# Side-chain replacements in an antibody Fv directed at WbbJ

The target is WbbJ, a putative bacterial O-acetyl transferase of lipopolysaccharide biosynthesis: MILKLAKRYGLCGFIRLVRDVLLTRVFYRNCRIIRFPCYIRNDGSINFGENFTSGVGLRLDAFGRGVIFFSDNVQVNDYVHIASIESVTIGRDTLIASKVFITDHNHGSFKHSDPMSSPNIPPDMRTLESSAVVIGQRVWLGENVTVLPGTIIGNGVVVGANSVVRGSIPENTVIAGVPAKIIKKYNHETKLWEKA

The starting binder is an antibody Fv: VH: QVQLVQSGAEVKKPGSSVKVSCKASGYTFTDYQIEWVRQAPGQGLEWMGIIDPDDGFTDYNQRFKGRVTITADESTSTAYMELSSLRSEDTAVYYCARTEEGSPHYLDLWGQGTLVTVSS VL: DIVMTQTPLSLSVTPGQPASISCRSSQSLLPGNLNGFLHWYLQKPGQSPQLLIYEASKRASGVPDRFSGSGSGTDFTLKISRVEAEDVGVYYCMQSLGRSATFGQGTKLEIK

Predicted complex (target, then binder):
């Protein structure tokens, strides 16, 4: 087994794997493996669940009272960034590919009557606006997907690479685009993905 | 002794501003966030906002529409809450309280309260 | 904002008798399997609020074991097994899940 892992990852990669497993057991005991480096700012509350797996460069920012909640068996790949001032929840068995960005907040609002969001005010001086993000169970977020504030993704959704997701997405659909649109729905009677 | 000591009572005219101080002692100031809560006479508790003294992050209850500014001074272990454009309905006791970073944000220590009276 | 509703708003209890206060949230305070975002405070007459119960069921330091908390999701309960004269005050529940914390209306406990 050890020789097979060394052949698969090379000697340097095997040493990094051993390092990451040991660091995970010391600092992130409920997780299966977190690949380092990682950048975690937990002023609020972060829950990893059981068997959490991450690639390298994980960035989690729970500011103020922000909550980031992973249910069990969530896997994230390299350079995933999740930022919360309110809440981001991710359901069990969900897979998040590399370079996904999830945020529950913006600097300002584009509502017609919000004077603190005027383009004449520097962005860092604008009030923060937030809306909770909920990602369901068995969701697959493709590489380089952006999930915007207030997004609710139903169970079993597949999001195509490079998509920008907002709003409420019904379960068992495939979505893609900027902004993402439904392109397929799973038909439980035929047991097939069908064009929407 | 672990305590939060607030500045004294104030009487203000409508349209003016008030700045309430909250001095921490007996613990490491930057290990805890400071939250502000107010209580109008005979009424319940209303959360106003939070500051993390370690990195300066602030957030506010949107009901105040930018009238609240919370700051902290690490060198004096003191947090401040400033409420501008005062109205008569801002008459209340203003509390600071602390919460441990990374916790579920329960408020384990409260200041004694500062009565701010807004009268014409 | 998450709305917190307490019942009753006023409670008059004979010393030595039990008391029970309910708190309901407008949305679940259980992201996953955690009950950690509901807390109880007591404000005695003329004093600041003080932490009584945190994370739904854990007693704060120095709180007598006659105080207990329970519940999950949207429904939470504070119980006092034997009310004493020193328990007089207003009891508040607070949610800490939302971006803004919110409190229940308060339950005033008095001695008959």
């Amino acid at each position: 087994m050890i020789l097979k892992l060394a052949k698969r990852y090379g000697l340097c990669g095997f040493i990094r794997l051993v390092r990451d497993v040991l660091l995970t057991r010391v600092f992130y005991r409920n997780c299966r493996i977190i690949r380092f480096p990682c950048y975690i700012r937990n002023d609020g509350s972060i829950n990893f669940g059981e068997n959490f797996t991450s690639g390298v460069g994980l960035r989690l920012d729970a500011f103020g009272r922000g909550v980031i909640f992973f249910s069990d068996n969530v896997q994230v790949n390299d350079y995933v960034h999740i930022a919360s001032i309110e809440s981001v929840t991710i359901g069990r068995d969900t897979l998040i590919a590399s370079k996904v960005f999830i945020t529950d907040h913006n600097h300002g609002s584009f509502k017609h009557s919000d004077p603190m969001s005027s383009p004449n005010i520097p962005p860092d001086m604008r009030t923060l606006e937030s809306s909770a993000v909920v990602i369901g169970q068995r969701v697959w977020l493709g590489e380089n997907v952006t999930v915007l504030p207030g997004t609710i993704i139903g169970n079993g959704v597949v999001v195509g690479a490079n998509s920008v997701v907002r709003g409420s997405i019904p379960e068992n659909t495939v979505i893609a685009g900027v902004p993402a649109k439904i392109i397929k729905k799973y038909n439980h009677e035929t047991k097939l993905w069908e064009k929407a | 002794q672990v305590q939060l000591v607030q500045s004294g009572a104030e009487v203000k005219k409508p349209g003016s501003s008030v700045k309430v101080s909250c001095k921490a002692s007996g613990y490491t100031f930057t290990d805890y966030q400071i939250e502000w809560v107010r209580q109008a006479p005979g009424q319940g508790l209303e959360w106003m906002g939070i500051i993390d003294p370690d990195d300066g992050f602030t957030d506010y209850n949107q009901r105040f529409k930018g009238r609240v500014t919370i700051t902290a001074d690490e060198s004096t272990s003191t947090a401040y809450m400033e409420l501008s454009s005062l109205r008569s309905e801002d008459t209340a006791v203003y509390y600071c309280a602390r919460t441990e970073e990374g916790s579920p944000h329960y408020l384990d220590l409260w200041g004694q309260g500062t009565l701010v009276t807004v009268s014409s | 904002d998450i709305v917190m509703t307490q019942t009753p708003l006023s409670l008059s209890v004979t010393p030595g008798q039990p008391a029970s206060i309910s708190c309901r949230s407008s949305q679940s305070l259980l992201p996953g399997n955690l009950n950690g975002f509901l807390h109880w405070y007591l404000q005695k007459p003329g004093q600041s609020p003080q932490l009584l119960i945190y994370e739904a069921s854990k007693r704060a330091s120095g709180v007598p074991d006659r105080f207990s908390g329970s519940g999950s999701g949207t429904d939470f309960t504070l119980k006092i097994s034997r009310v004493e004269a020193e328990d007089v005050g207003v009891y508040y529940c607070m949610q800490s899940l939302g971006r803004s914390a919110t409190f229940g209306q308060g339950t005033k406990l008095e001695i008959k």

Each chain is numbered sequentially. Binder residues carry HC (heavy chain) or LC (light chain), and residues without a prefix belong to the target.

The site centres on two loops, one bearing Asp43 and Gly44, the other Phe63, Gly64 and Arg65. The HC meets both, while the LC reaches Arg65, Phe69 and a patch comprising Ile85, Glu86, Leu128 and Ser130. Each round is compared with the baseline, the best design up to that point. The structures and binding effects, however plausible, are predictions rather than measurements.

## Round 1: HC F57Q and HC H105G

After HC F57Q and HC H105G, the predicted interface is far less stable. In the baseline, HC Phe57 rests against Phe63, Gly64, Ile85 and Leu128, while HC His105 hydrogen-bonds to the backbone of Asp43 and Gly64. The variant cannot be placed reliably. Losing both rings probably removes much of the packing, although their shares cannot be separated.

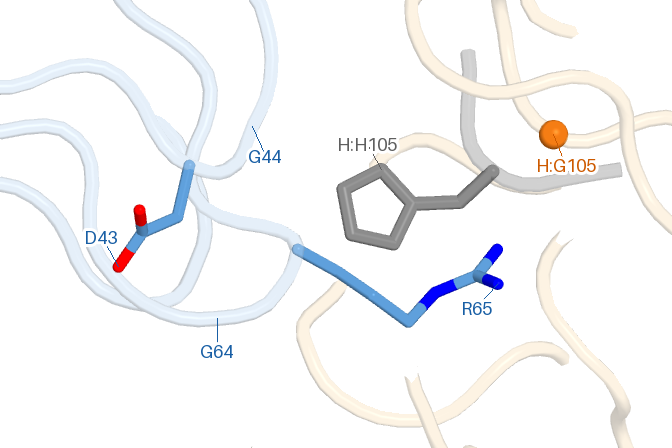
HC H105G beside Asp43, Gly44, Gly64 and Arg65, with the old side chain gray, the new residue orange and the target blue. Only one of the repeated predictions is pictured each time, with dashes for its possible hydrogen bonds; the text counts only contacts that most of the models share.

## Round 2: HC S103D and LC R99K

The computed outcome for HC S103D with LC R99K is a loss. LC Arg99 lies against Ile85 and Glu86 and hydrogen-bonds to Ser130 and the Leu128 backbone, whereas HC Ser103 only grazes Gly44 and Ser45. No dependable pose emerges. Lysine may fail to reproduce arginine's hydrogen bonds, or the added carboxylate may sit too near Asp43.

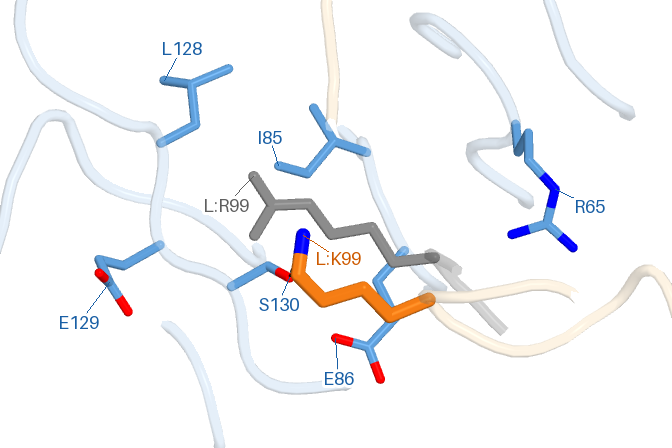
LC R99K with Arg65, Ile85, Glu86, Leu128 and Ser130.

## Round 3: LC S96R

Introducing LC S96R greatly decreases predicted affinity. LC Ser96 bonds to Arg65 through its backbone, which arginine could in principle also do. The variant's placement is uncertain, but a long cationic side chain plausibly crowds and repels Arg65.

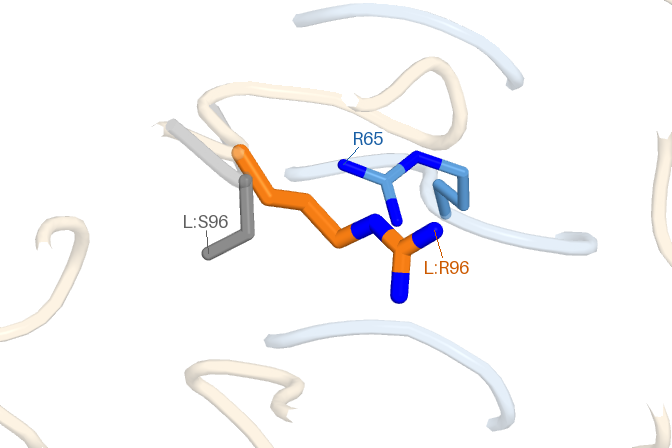
LC S96R laid onto the baseline pose, beside Arg65.

## Round 4: LC F37Q

LC F37Q is expected to yield a looser binder, so the starting design remains the baseline. The LC Phe37 ring contacts Ser45 and Val67. Although the variant has no well-defined pose, a flexible, polar glutamine is probably a poorer partner for the nonpolar Val67.

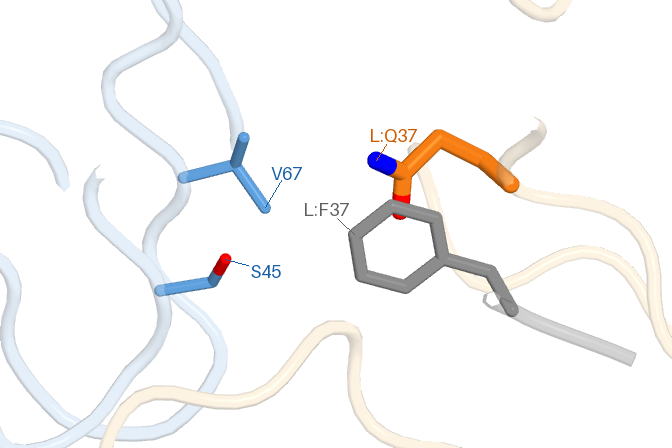
LC F37Q next to Ser45 and Val67.

## Round 5: HC E101L and LC P31A

With HC E101L and LC P31A, the binder's modelled grip tightens. HC Glu101 holds a negative charge near Asp43, whereas leucine packs against that residue without repulsion. HC Asp55 also exchanges its proximity to Asp43 for a salt bridge with Arg41. Since LC Ala31 gives up most of proline's contact with Phe69, charge relief is the likelier explanation, though it is not isolated. Both replacements are carried forward.

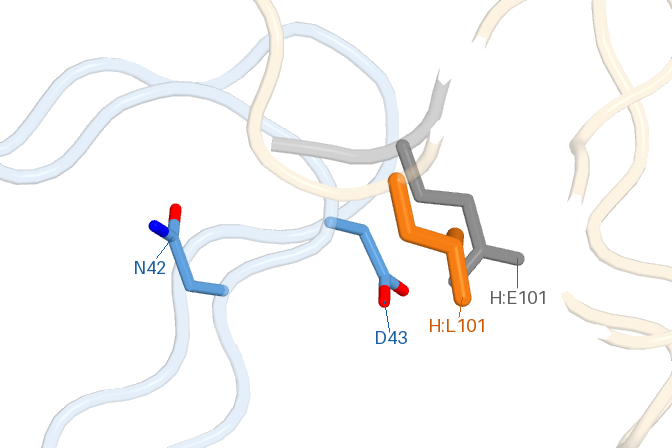
HC E101L beside Asn42 and Asp43.

## Round 6: HC D52N and LC A31I

The interface after HC D52N and LC A31I is predicted to be more stable. HC Asp52 pairs with Arg41 but lies close to Asp43; neutral asparagine forgoes the salt bridge and hydrogen-bonds to Asp43 instead. LC Ile31 packs against Phe69 and Thr89, largely beyond alanine's reach. Either change could outweigh the return of HC Asp55 from Arg41 to the vicinity of Asp43. Both join the baseline.

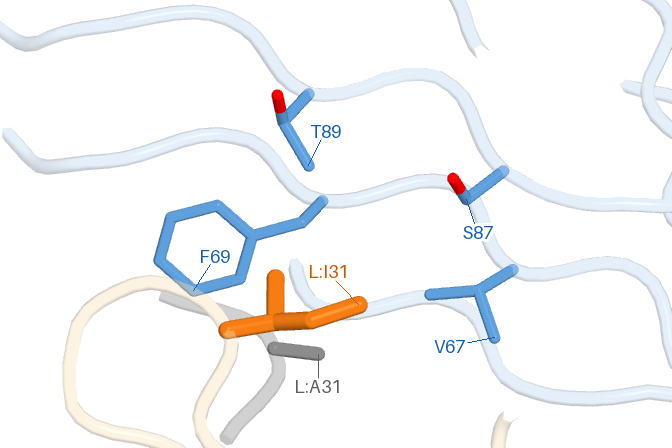
LC A31I with Val67, Phe69, Ser87 and Thr89.

## Round 7: HC D55K and LC G32I

Against the baseline, HC D55K with LC G32I is a wash in computed binding. HC Lys55 removes a like charge near Asp43 but finds no lasting partner. LC Ile32 covers Phe69, Phe70 and Ser71, where glycine scarcely meets Phe69. These apparently favourable contacts do not explain the flat result, and neither replacement is kept.

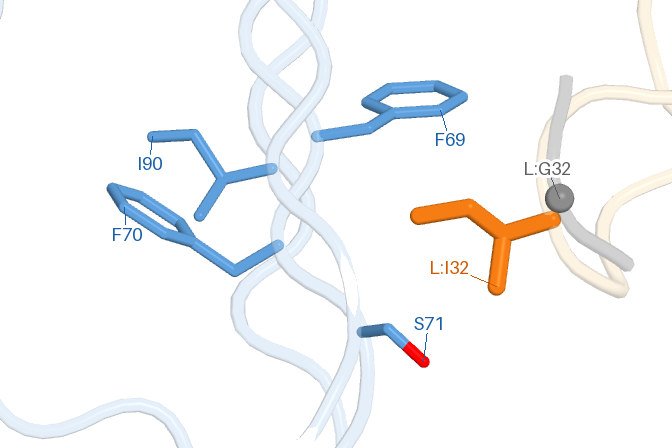
LC G32I with Phe69, Phe70, Ser71 and Ile90.

## Round 8: HC F57L and HC H105T

Introducing HC F57L and HC H105T leaves predicted affinity about unchanged. HC Leu57 retains only Phe63 among the ring's partners. HC Thr105 trades histidine's bonds to the target backbone for one to Arg65, which loses its bonds to LC Ser96 and LC Gly98. The remaining nonpolar contact and the new bond may compensate, along with fresh packing of HC Asn52 against Asp43. The baseline stands.

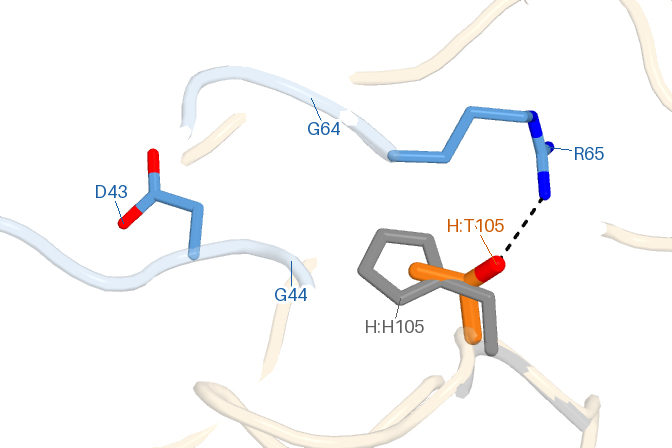
HC H105T among Asp43, Gly44, Gly64 and Arg65.

## Round 9: LC N33D and LC R99I

LC N33D and LC R99I together yield a looser binder in the model. LC residue 33 only brushes Phe69 in either form. LC Ile99 keeps Ile85 and bonds to Arg65 through its backbone, but loses arginine's hold on Leu128 and Ser130. HC Glu35 and HC Trp47 also part from Arg65, and LC Leu34 from Asn47. The contacts point to the missing arginine without proving it responsible.

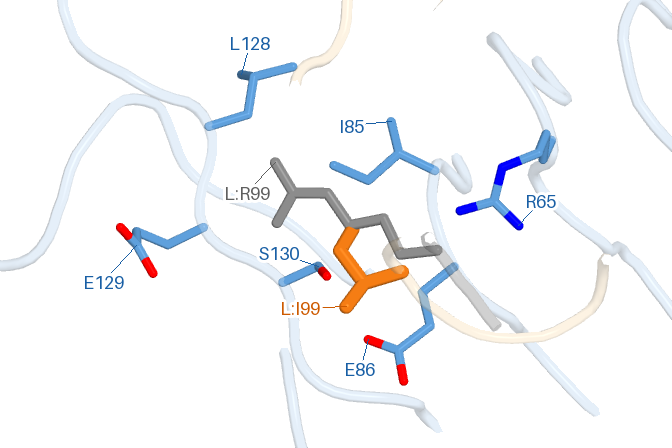
LC R99I with Arg65, Ile85, Leu128 and Ser130.

## Round 10: HC F57K and HC L101E

HC F57K and HC L101E sharply loosen the predicted grip. HC Lys57 touches only Phe63 of the patch that phenylalanine covers, and HC Glu101 restores a negative charge beside Asp43. HC Gln33 also loses its bond to Gly64. Poorer packing and renewed repulsion probably add together.

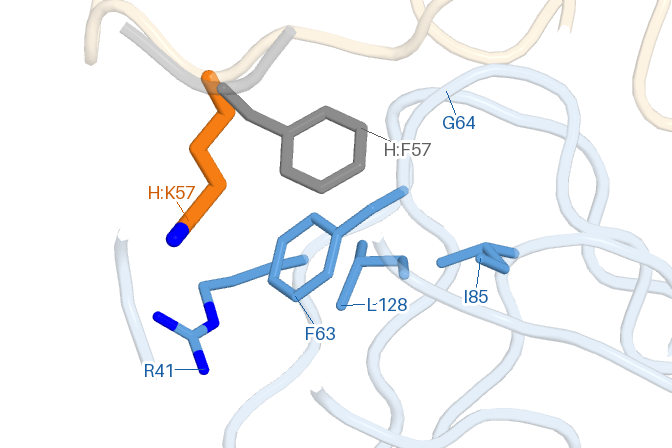
HC F57K with Arg41, Phe63, Gly64, Ile85 and Leu128.

## Round 11: HC N52D and HC F57Q

After HC N52D and HC F57Q, the computed interface is much less stable. No reliable pose is available, so the explanation rests on the baseline. There, aspartate would turn the HC Asn52 hydrogen bond with Asp43 into a repulsion, and glutamine would put a polar group against Phe63, Ile85 and Leu128.

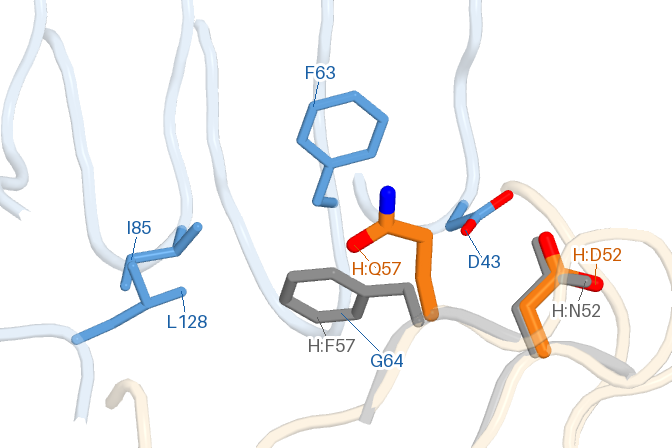
HC F57Q and HC N52D with Asp43, Phe63, Gly64, Ile85 and Leu128.

## Round 12: HC E35Q and LC L97N

The predicted outcome for HC E35Q with LC L97N is neither gain nor loss, and the pair is not retained. HC Gln35 gives up the salt bridge to Arg65, while LC residue 97 is marginal to the interface before and after. The bridge may be worth little overall, perhaps because burying charges costs about as much as pairing them returns.

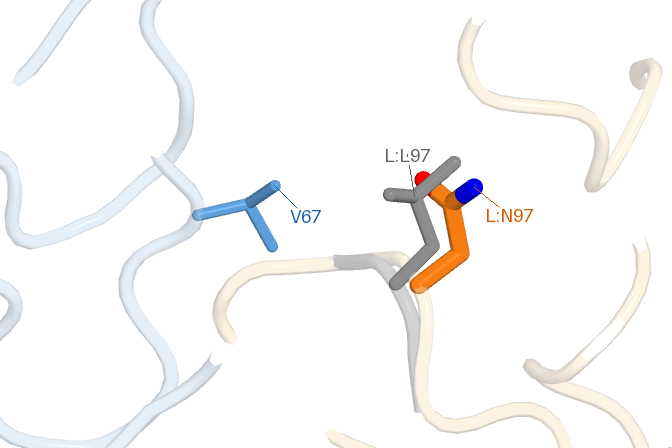
LC L97N near Val67.

## Round 13: HC S103R

Introducing HC S103R lowers expected affinity by a large margin. In this baseline, HC Ser103 and Gly44 share a main-chain hydrogen bond. The variant has no trustworthy pose, but arginine may be too bulky for so close an approach, despite the opposite charge on neighbouring Asp43.

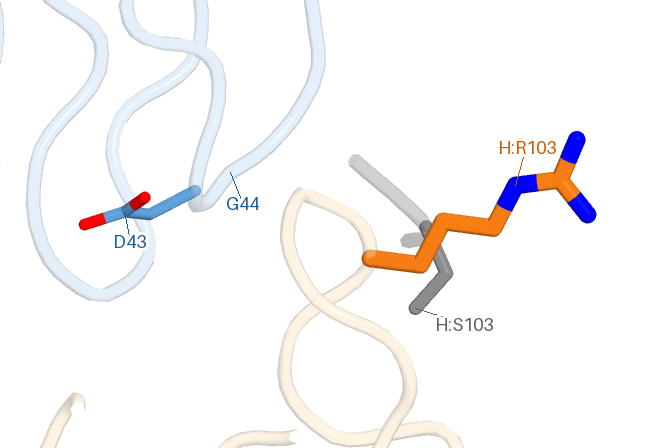
HC S103R laid onto the baseline pose, beside Asp43 and Gly44.

## Round 14: HC F57K and HC H105Y

HC F57K with HC H105Y is predicted to yield a far looser binder. HC Lys57 keeps only the Phe63 packing and brings a positive charge near Arg41. HC Tyr105 makes new hydrogen bonds to Asn42, Ser45 and Gly66 but lacks histidine's bond to Asp43, and HC Gln33 and HC Asn52 lose theirs too. The new contacts, including a salt bridge from HC Asp55 to Arg41, apparently cannot repay this disruption.

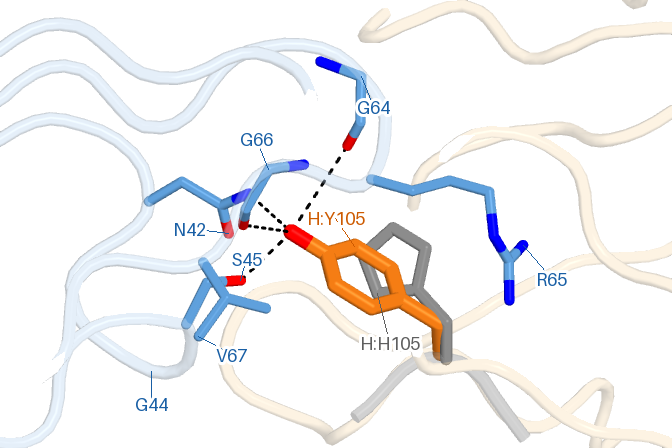
HC H105Y with Asn42, Ser45, Gly64, Arg65 and Gly66.

## Round 15: LC G32F

LC G32F tightens the binder's computed grip. Where glycine hardly reaches Phe69, the ring spreads over Phe69, Phe70, Ser71, Thr89, Ile90 and Gly91. LC Phe37 shifts from Val67 to Phe69, and HC Asp55 regains its bridge to Arg41. Isoleucine in round 7 covers only part of this surface, so the ring's breadth may matter, although that round also changes HC Asp55. LC Phe32 enters the baseline.

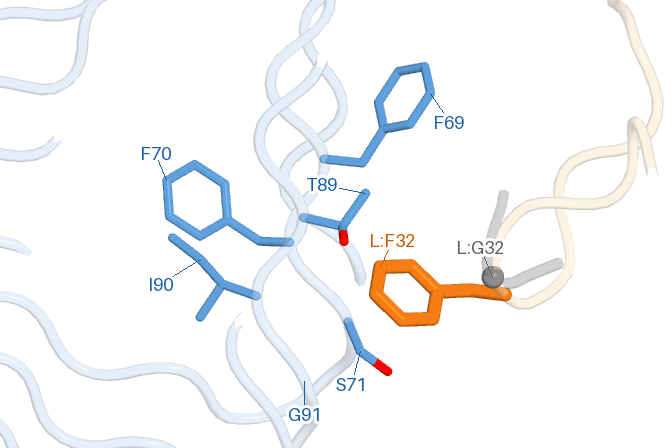
LC G32F with Phe69, Phe70, Ser71, Thr89, Ile90 and Gly91.

## Round 16: HC E35D and LC R99Y

The modelled interface after HC E35D and LC R99Y is far less stable. The shorter HC Asp35 no longer reaches Arg65. LC Tyr99 preserves much of the packing but not the hydrogen bonds to Leu128 and Ser130, and HC His105 loses its bonds to Asp43 and Gly64. Because round 12 tolerates losing the salt bridge, these other losses are the likelier cause.

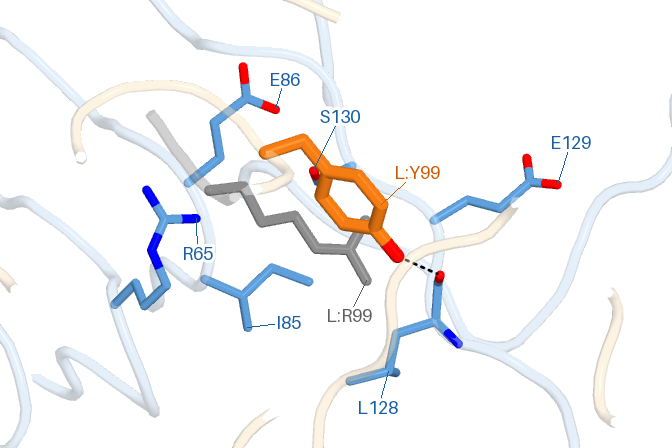
LC R99Y with Arg65, Ile85, Glu86, Leu128 and Ser130.

## Round 17: HC F57Y

In predicted binding, HC F57Y is a wash. Both rings contact Phe63, Gly64 and Leu128, and the added hydroxyl finds no hydrogen-bond partner on the target. The shared ring appears to do the work, and phenylalanine stays.

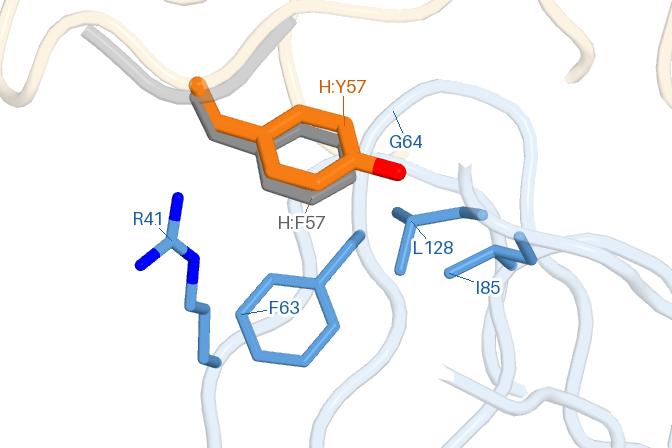
HC F57Y with Arg41, Phe63, Gly64, Ile85 and Leu128.

## The best design and what the predictions favour

The best design of the series is that of round 15: VH: QVQLVQSGAEVKKPGSSVKVSCKASGYTFTDYQIEWVRQAPGQGLEWMGIINPDDGFTDYNQRFKGRVTITADESTSTAYMELSSLRSEDTAVYYCARTELGSPHYLDLWGQGTLVTVSS VL: DIVMTQTPLSLSVTPGQPASISCRSSQSLLIFNLNGFLHWYLQKPGQSPQLLIYEASKRASGVPDRFSGSGSGTDFTLKISRVEAEDVGVYYCMQSLGRSATFGQGTKLEIK

It differs from the start by HC D52N, HC E101L, LC P31I and LC G32F, and is predicted to bind far better.

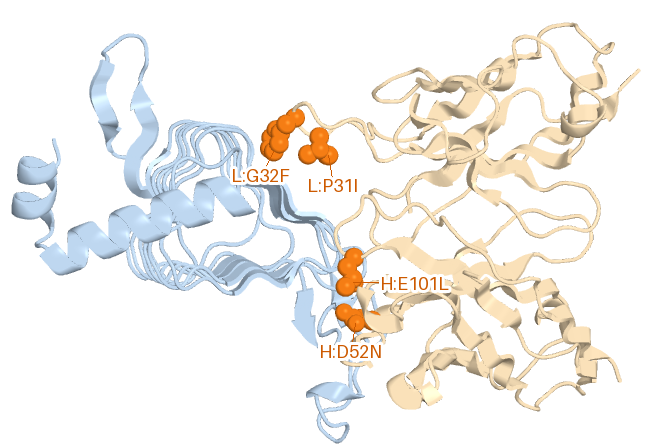
The final complex, with the target pale blue, the binder pale orange and the side chains that differ from the start as orange spheres.

Around Asp43, the predictions favour neutral partners: an amide at HC 52 and a nonpolar side chain at HC 101, though each is tested only alongside another replacement. Close to this loop, HC Gly102 makes main-chain bonds and HC 103 fares better small. Histidine at HC 105 links the two central loops, with threonine tolerated in one pairing.

Nonpolar packing supports both flanks. HC 57 suits phenylalanine or tyrosine, and possibly leucine, against Phe63. The Phe69 surface favours phenylalanine at LC 32 and LC 37, accompanied by isoleucine at LC 31. At LC 99, arginine combines packing with hydrogen bonds to Leu128 and Ser130, and every variant lacking it fares worse, always with a second change present. The HC Glu35 salt bridge appears dispensable.

The predictions argue against acids at HC 52 and HC 101, arginine at HC 103 or LC 96, glutamine at LC 37, and glutamine or lysine at HC 57.